# A nanobody against a DUF3795 domain-containing protein

The target was a DUF3795 domain-containing protein from Thermotogae. No binder described here was made or tested; all structures and binding effects are computed predictions.

Target sequence: MDWVSSLRGYCGIDCGECNAYKATVNKDNALKAKTAAKWNEQLGTNMKPEELTCLGCKSNVNIRYCSECHIKACNETKGTEICSDCDSYPCDQITDFLKHMPEVKALLDQLYDIRKRFSK

Starting nanobody: QVQLQESGGGLVQAGGSLRLSCAASERSYSIKYLGWFRQGPGKEREFAAAITARVGRTYYADSVKGRFTISRDNDKNTVYLQMNSLKPDDTAVYYCAALDVSGYGGDRPPKLEWYWGQGTQVTVSS

Computed backbone of the complex, before any changes:
Amino acid sequence: MDWVSSLRGYCGIDCGECNAYKATVNKDNALKAKTAAKWNEQLGTNMKPEELTCLGCKSNVNIRYCSECHIKACNETKGTEICSDCDSYPCDQITDFLKHMPEVKALLDQLYDIRKRFSK
Amino acid sequence: QVQLQESGGGLVQAGGSLRLSCAASERSYSIKYLGWFRQGPGKEREFAAAITARVGRTYYADSVKGRFTISRDNDKNTVYLQMNSLKPDDTAVYYCAALDVSGYGGDRPPKLEWYWGQGTQVTVSS
């Protein structure tokens, strides 16, 4: 399952660079606890370290906030693997989601441009 | 680093068929597209067909649509191009290609990179 597996999320963010994912695959309980504390401070949550077990948003093992993610739900409904695959790209949902991550938005724009060239 | 090796090229009469294969030397988690480009005599390299690595969505240039079929075998890390109803204008060097998407936002910006095989000659005689 190697070249077909992807840690790149539906939104374009690489889940493999996420500390929840890294802590899970490396069995790093200290990183899991540090990450939970950081997210709780930044987001006002009360997550326990064991709730950060995550193998990426495209896996069956992810944090509870993934079940509430509109980007994930939209892609799953449409059968796309990333927002740049959508014929309606860019939309307000993905643009707002990535407003603080312009480099990820630029990646999606580049992927969209590449795909549009395929249809010429 | 992905290395690609094509095979299956050759000489065929117009109306005939060929199947190209492209084997990858190693697996990569970050490949978005696998595909085929071609370069005819005196022409620039042009897109022929692509398939998404994960979900298997396919794309074709208008000039080959309906005659060419791209497919993959994930267990063998191999992508195929079935070429039917070949025409003299299909004469070209066919290149296997892979688009790698690596990097993360922030301190490691995303990077797009095409990897290419060495090419295989397809010649369609009239």

Residues are numbered sequentially along each chain, not by an antibody scheme.

In the starting model, the binder's CDR3 lay along the target's C-terminal helix, with Leu99, Val101, Pro110 and Leu112 covering the stretch from target Leu107 to Ile114. Binder Tyr33, Phe47, Ala50 and Tyr59 surrounded target Phe118. Lys32 of CDR1 formed salt bridges with the target's Glu81 and Asp85, which CDR2 also touched. Binder Ala24, Leu34 and Asn77 rested against target Trp3.

## CDR1 and CDR3

Trial 1 introduced R27F+G106R, and the predicted effect was neutral. Binder Arg27 had only grazed target Met1 and Trp3, while the backbone of Gly106 had hydrogen-bonded to target Glu103. Neither replacement held a lasting contact, suggesting that these interactions contributed little. The starting design was retained.

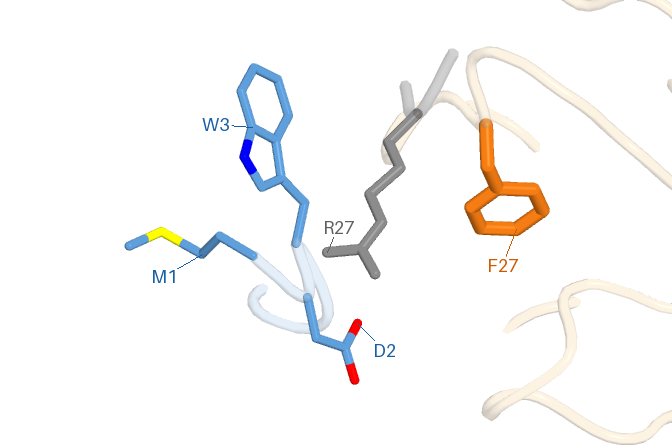
R27F beside target Met1, Asp2 and Trp3, with the old side chain gray, the new one orange and target residues blue. Here and below, any dashes link polar atoms that lie close in one sampled model; the text follows the consensus of the predictions, so the two can differ.

In trial 2, L99I+V101A had a strongly negative predicted effect. Binder Leu99 had packed against target Ile114, whereas isoleucine, which branches closer to the backbone, only brushed Leu111 and Ile114. Ala101 kept valine's contact with target Leu107, added Leu111 and made a backbone hydrogen bond to Arg8. Poorer hydrophobic filling may have outweighed such gains, though neither substitution was tried alone.

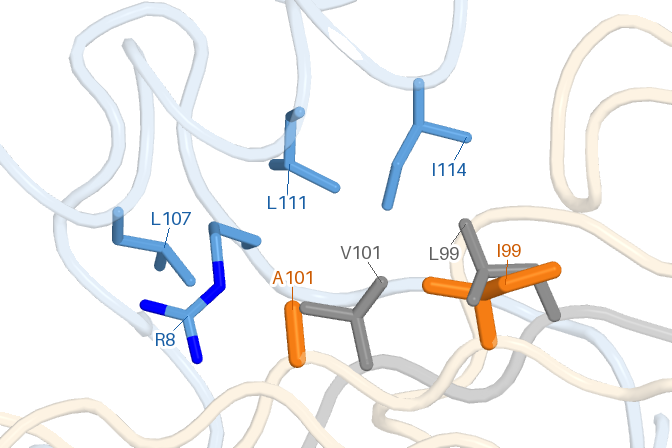
L99I+V101A with target Arg8, Leu107, Leu111 and Ile114.

Trial 3 combined L99R+Y104D, with a large negative effect on predicted binding. Binder Leu99 had met target Ile114, and Tyr104 had lain across target Ile13, Asp14 and Glu17. The variant could not be placed reliably. A charge against a hydrophobic helix face, or a carboxylate beside acidic residues, could have been responsible.

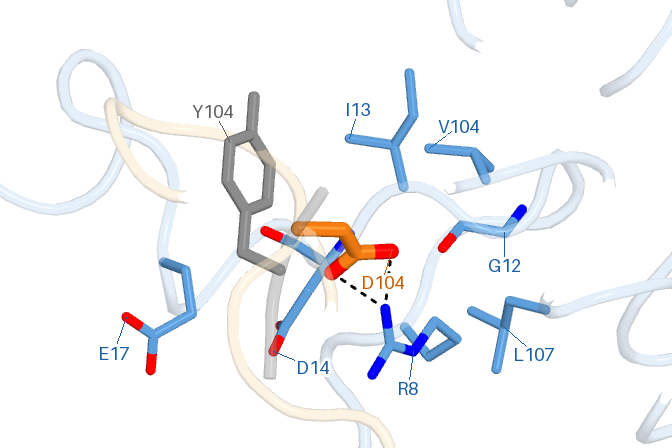
Y104D near target Ile13, Asp14 and Glu17.

For trial 4, Y29F+I31L+Y104D, the predicted effect was negligible. In CDR1, Phe29 lost tyrosine's faint contacts with the target's N-terminal loop, while Leu31 sat more firmly on target Trp3 than isoleucine had. Binder Asp104 still touched target Asp14 and Glu17, despite sharing their charge. Its tolerance here pointed to L99R as the likelier cause in trial 3. The starting design remained the best design so far.

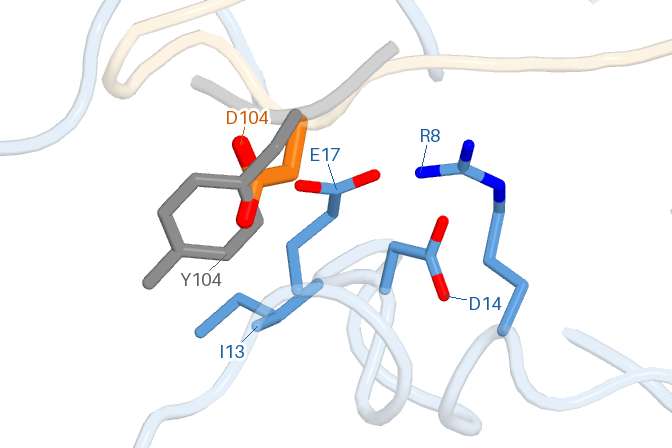
Y104D with target Arg8, Ile13, Asp14 and Glu17.

## The target's C-terminal helix

A53K+Y59F, in trial 5, left predicted binding essentially unchanged and was not kept. In CDR2, Lys53 traded alanine's glancing contact with target Val4 for an equally faint one with Trp3. Phe59 packed against target Arg115 and Phe118 as tyrosine had, so the hydroxyl appeared dispensable.

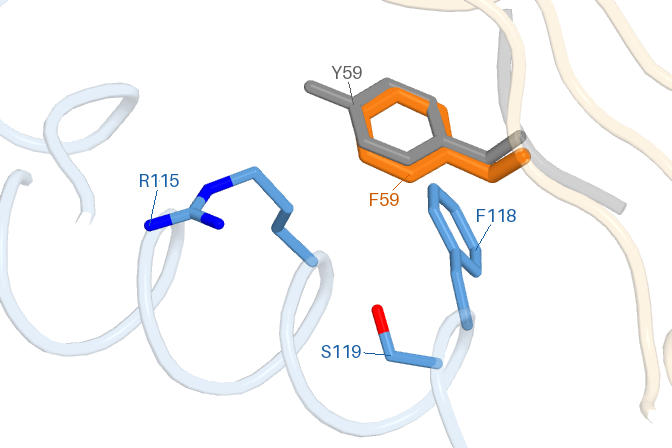
Y59F beside target Arg115, Phe118 and Ser119.

Trial 6 paired Y59H+L112I, and the predicted effect was positive. Binder His59 preserved the ring contacts with target Arg115 and Phe118, while Ile112 covered target Leu107, Gln110 and Leu111 just as leucine had. Binder Tyr104 gained target Val104 and left Glu17, and Arg54 stopped packing on target Lys58. These small shifts did not clearly explain the gain. The variant became the best design so far.

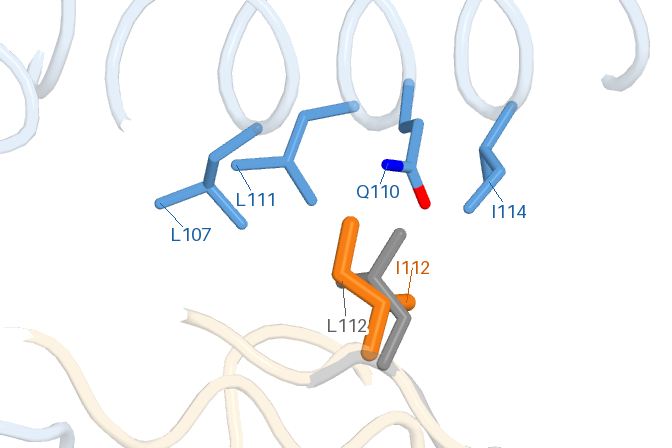
L112I against target Leu107, Gln110, Leu111 and Ile114.

## The acidic patch at Glu81 and Asp85

With K32V+G105S in trial 7, the predicted effect was positive. Binder Lys32 had formed a salt bridge with target Asp85 and touched Leu111; valine only skimmed target Glu81 and Ile82. In CDR3, Ser105 reached target Glu103, where glycine had held no stable contact. Binder Tyr29 also settled against target Ser5 and Leu7, forming a backbone hydrogen bond with Leu7.

The salt bridge was apparently expendable, perhaps because its attraction barely repaid the cost of stripping water from the charges. Both substitutions were carried forward.

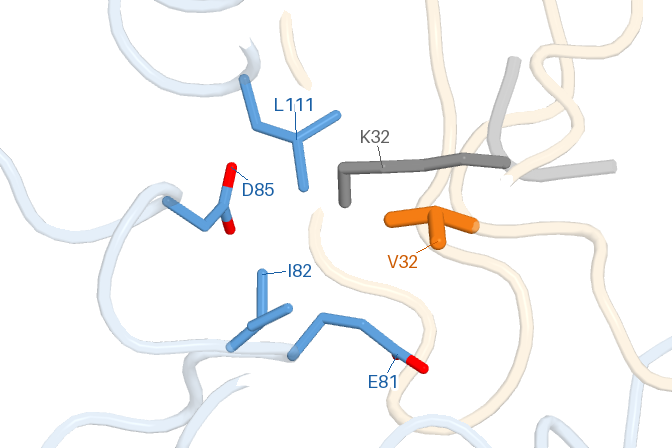
K32V near target Glu81, Ile82, Asp85 and Leu111.

Trial 8 tested T52Y+R108N, whose predicted effect was sharply negative. Thr52 of CDR2 had hydrogen-bonded to target Glu81. Tyrosine still touched Glu81 but bonded to Asp85 instead, and binder Tyr33, Val55 and Arg57 each lost a contact, including Arg57's salt bridge with target Asp87. Binder Asn108 gave up only a marginal approach to target Glu17. The bulky ring may have disturbed a site that suited threonine.

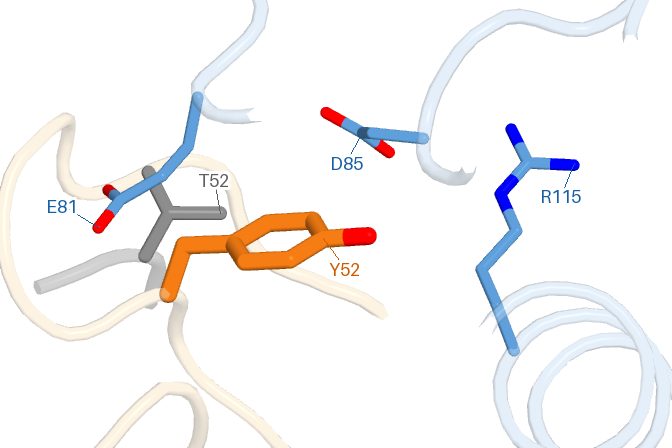
T52Y with target Glu81, Asp85 and Arg115.

## The N-terminal loop and the central contacts

The predicted effect of S28Y+Y29F in trial 9 was neutral, and the pair was dropped. Like the serine it replaced, binder Tyr28 only brushed the target's N-terminal loop. Phe29 touched target Met1 and Ser5 but lost tyrosine's packing and backbone bond with Leu7. Rearranging aromatic rings along this edge seemed to offer no net benefit.

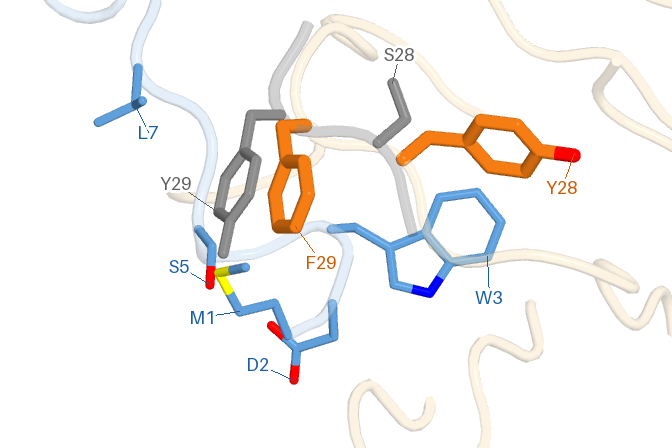
S28Y+Y29F beside target Met1, Asp2, Trp3, Ser5 and Leu7.

In trial 10, Y33R+R108S gave a markedly negative predicted effect. Binder Tyr33 had hydrogen-bonded to target Asp85 while packing against Phe118, whereas Arg108 had scarcely reached target Glu17. No dependable arrangement emerged for the variant. Although arginine can pair with aspartate, it may have been a poor replacement for a rigid ring serving both polar and aromatic neighbors.

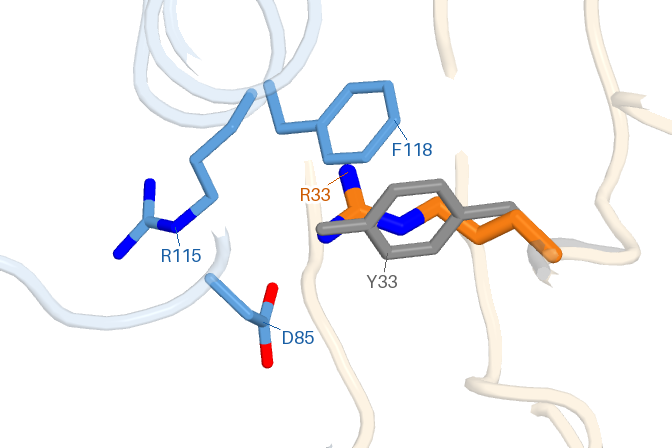
Y33R, laid onto the earlier design's pose, with target Asp85, Arg115 and Phe118.

Trial 11 brought Y33K+V55R, and the predicted effect was strongly negative. Besides removing the binder's Tyr33 ring, it replaced Val55, which had nestled against target Gly79, Thr80 and Glu81 and bonded to Glu81 through its backbone. The variant's position on the target was uncertain. Adding positive charge near the acidic patch apparently could not make up for the lost fit.

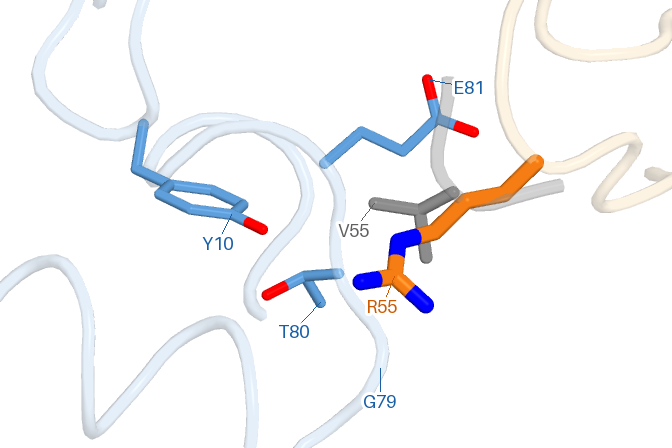
V55R near target Tyr10, Gly79, Thr80 and Glu81.

For T52I+L99F in trial 12, the predicted effect was heavily negative. Isoleucine lacked the hydroxyl that binder Thr52 had offered target Glu81, and phenylalanine put a larger, flatter group where Leu99 had met target Ile114. With no trustworthy model of the complex, a lost hydrogen bond and crowding both remained possible causes.

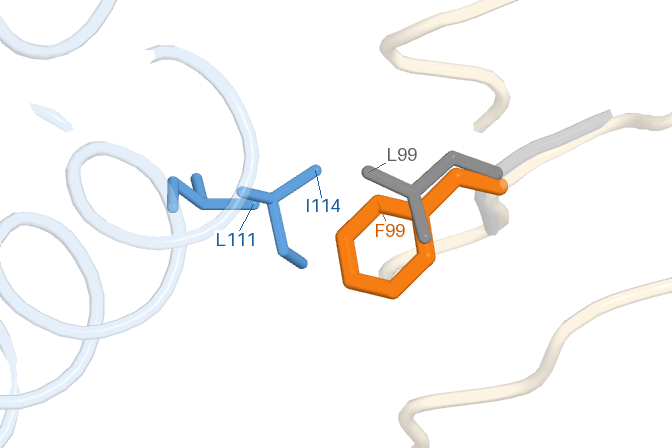
L99F, laid onto the earlier design's pose, beside target Leu111 and Ile114.

Trial 13, T52N+H59E+W114M, had a large negative predicted effect. By this stage, binder His59 hydrogen-bonded to target Asp85 as well as touching Arg115 and Phe118. Glutamate removed the ring and could have repelled Asp85. Asparagine changed the geometry of binder Thr52's link to target Glu81, and methionine replaced a tryptophan that grazed target Ile114 and Phe118. The binding mode was unresolved, and the contributions could not be separated.

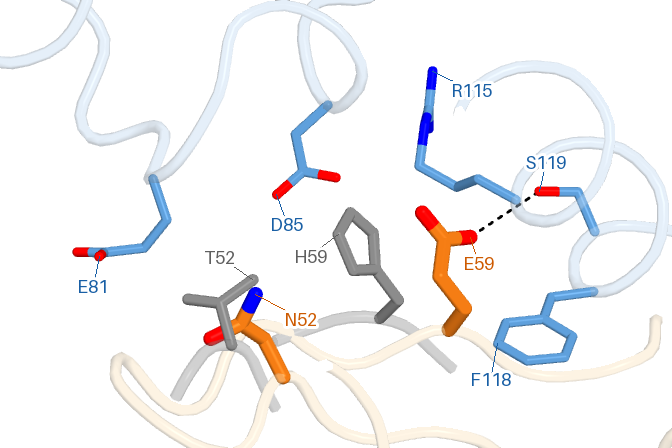
T52N+H59E with target Glu81, Asp85, Arg115 and Phe118.

Y29S+S102R+G103S followed in trial 14, with a positive predicted effect. Binder Ser29 lost target Ser5 but kept the packing and backbone bond with Leu7, which evidently needed no ring. Arg102, like serine before it, only skimmed target Arg8. Where binder Gly103 had offered just a backbone bond to Arg8, Ser103 hydrogen-bonded to both Arg8 and Asp14 and touched Glu17, a contact binder Tyr104 lost.

A small hydroxyl suited this charged surface and plausibly helped, although its effect was not isolated. All three substitutions entered the best design so far.

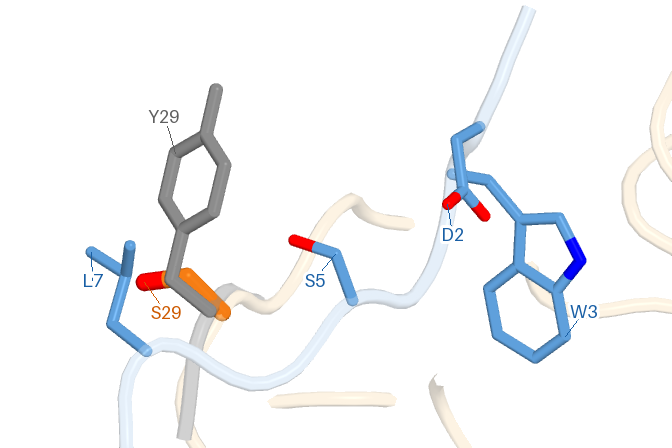
Y29S beside target Asp2, Trp3, Ser5 and Leu7.

In trial 15, the predicted effect of Y33N+A53I was strongly negative. Asparagine could still donate a hydrogen bond but probably could not span target Asp85 and Phe118 as binder Tyr33 had. Isoleucine added bulk where binder Ala53 had lightly touched target Val4, Ser6 and Glu81. No reliable complex was available to check either explanation.

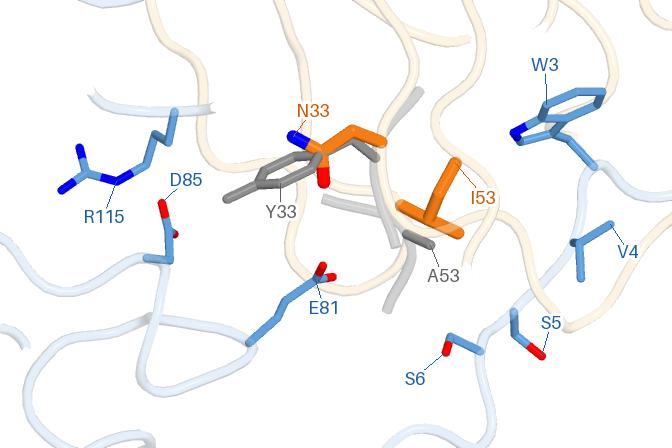
Y33N+A53I with target Val4, Ser6, Glu81 and Asp85.

Trial 16 joined Y33D+T52L+A53I, for a severely negative predicted effect. It removed the binder hydroxyls that had bonded to target Asp85 and Glu81, introduced a carboxylate near those acids, and enlarged the lightly engaged Ala53. The variant had no convincing placement, consistent with a poor match to the acidic patch.

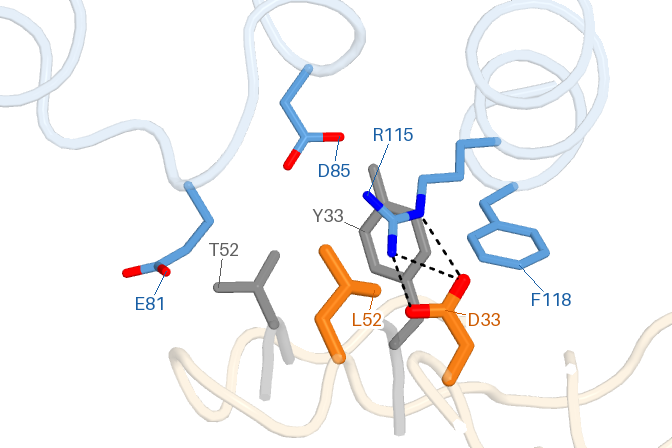
Y33D+T52L with target Glu81, Asp85, Arg115 and Phe118.

## The whole interface

The best design overall came from trial 14 and carried Y29S+K32V+Y59H+S102R+G103S+G105S+L112I. Its predicted binding was far better than the starting design's, and its interface was modelled with confidence.

Final nanobody: QVQLQESGGGLVQAGGSLRLSCAASERSSSIVYLGWFRQGPGKEREFAAAITARVGRTHYADSVKGRFTISRDNDKNTVYLQMNSLKPDDTAVYYCAALDVRSYSGDRPPKIEWYWGQGTQVTVSS

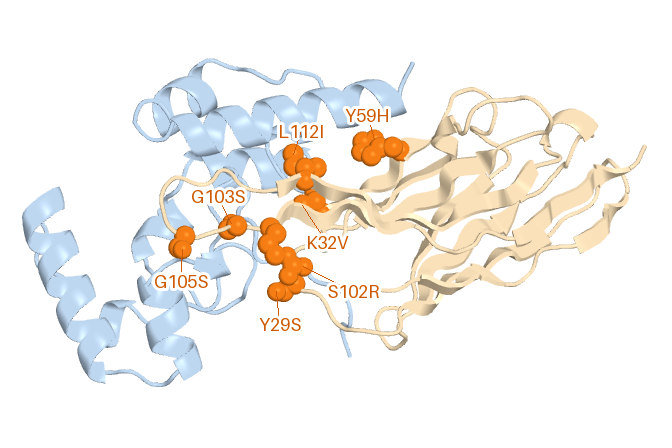
The final complex, with the target pale blue, the binder pale orange and side chains that differ from the start as orange spheres.

Along the target's C-terminal helix, the predictions favored aliphatic side chains: binder Leu99 against target Ile114, and Val101 and Ile112 over Leu107 and Leu111. Around target Phe118 they favored rings, including binder Tyr33, Phe47, His59 and Trp114.

At the acidic patch, they favored well-placed hydrogen-bond donors, with binder Thr52 on target Glu81 and Tyr33 and His59 on Asp85. Binder Val55 and Arg57 supported these contacts, while lysine at binder position 32 was unnecessary. Serines suited the edges, at binder position 29 beside target Leu7 and position 103 beside Arg8 and Asp14. Target Trp3 and Val4 were covered by CDR1 and nearby framework.

The predictions argued against replacing binder Tyr33, Thr52 or Leu99, since every variant that did so fared far worse, though always alongside other substitutions. They also discouraged placing carboxylates near target Asp85, or trading a close-fitting residue for a long cationic one simply because an acid lay nearby.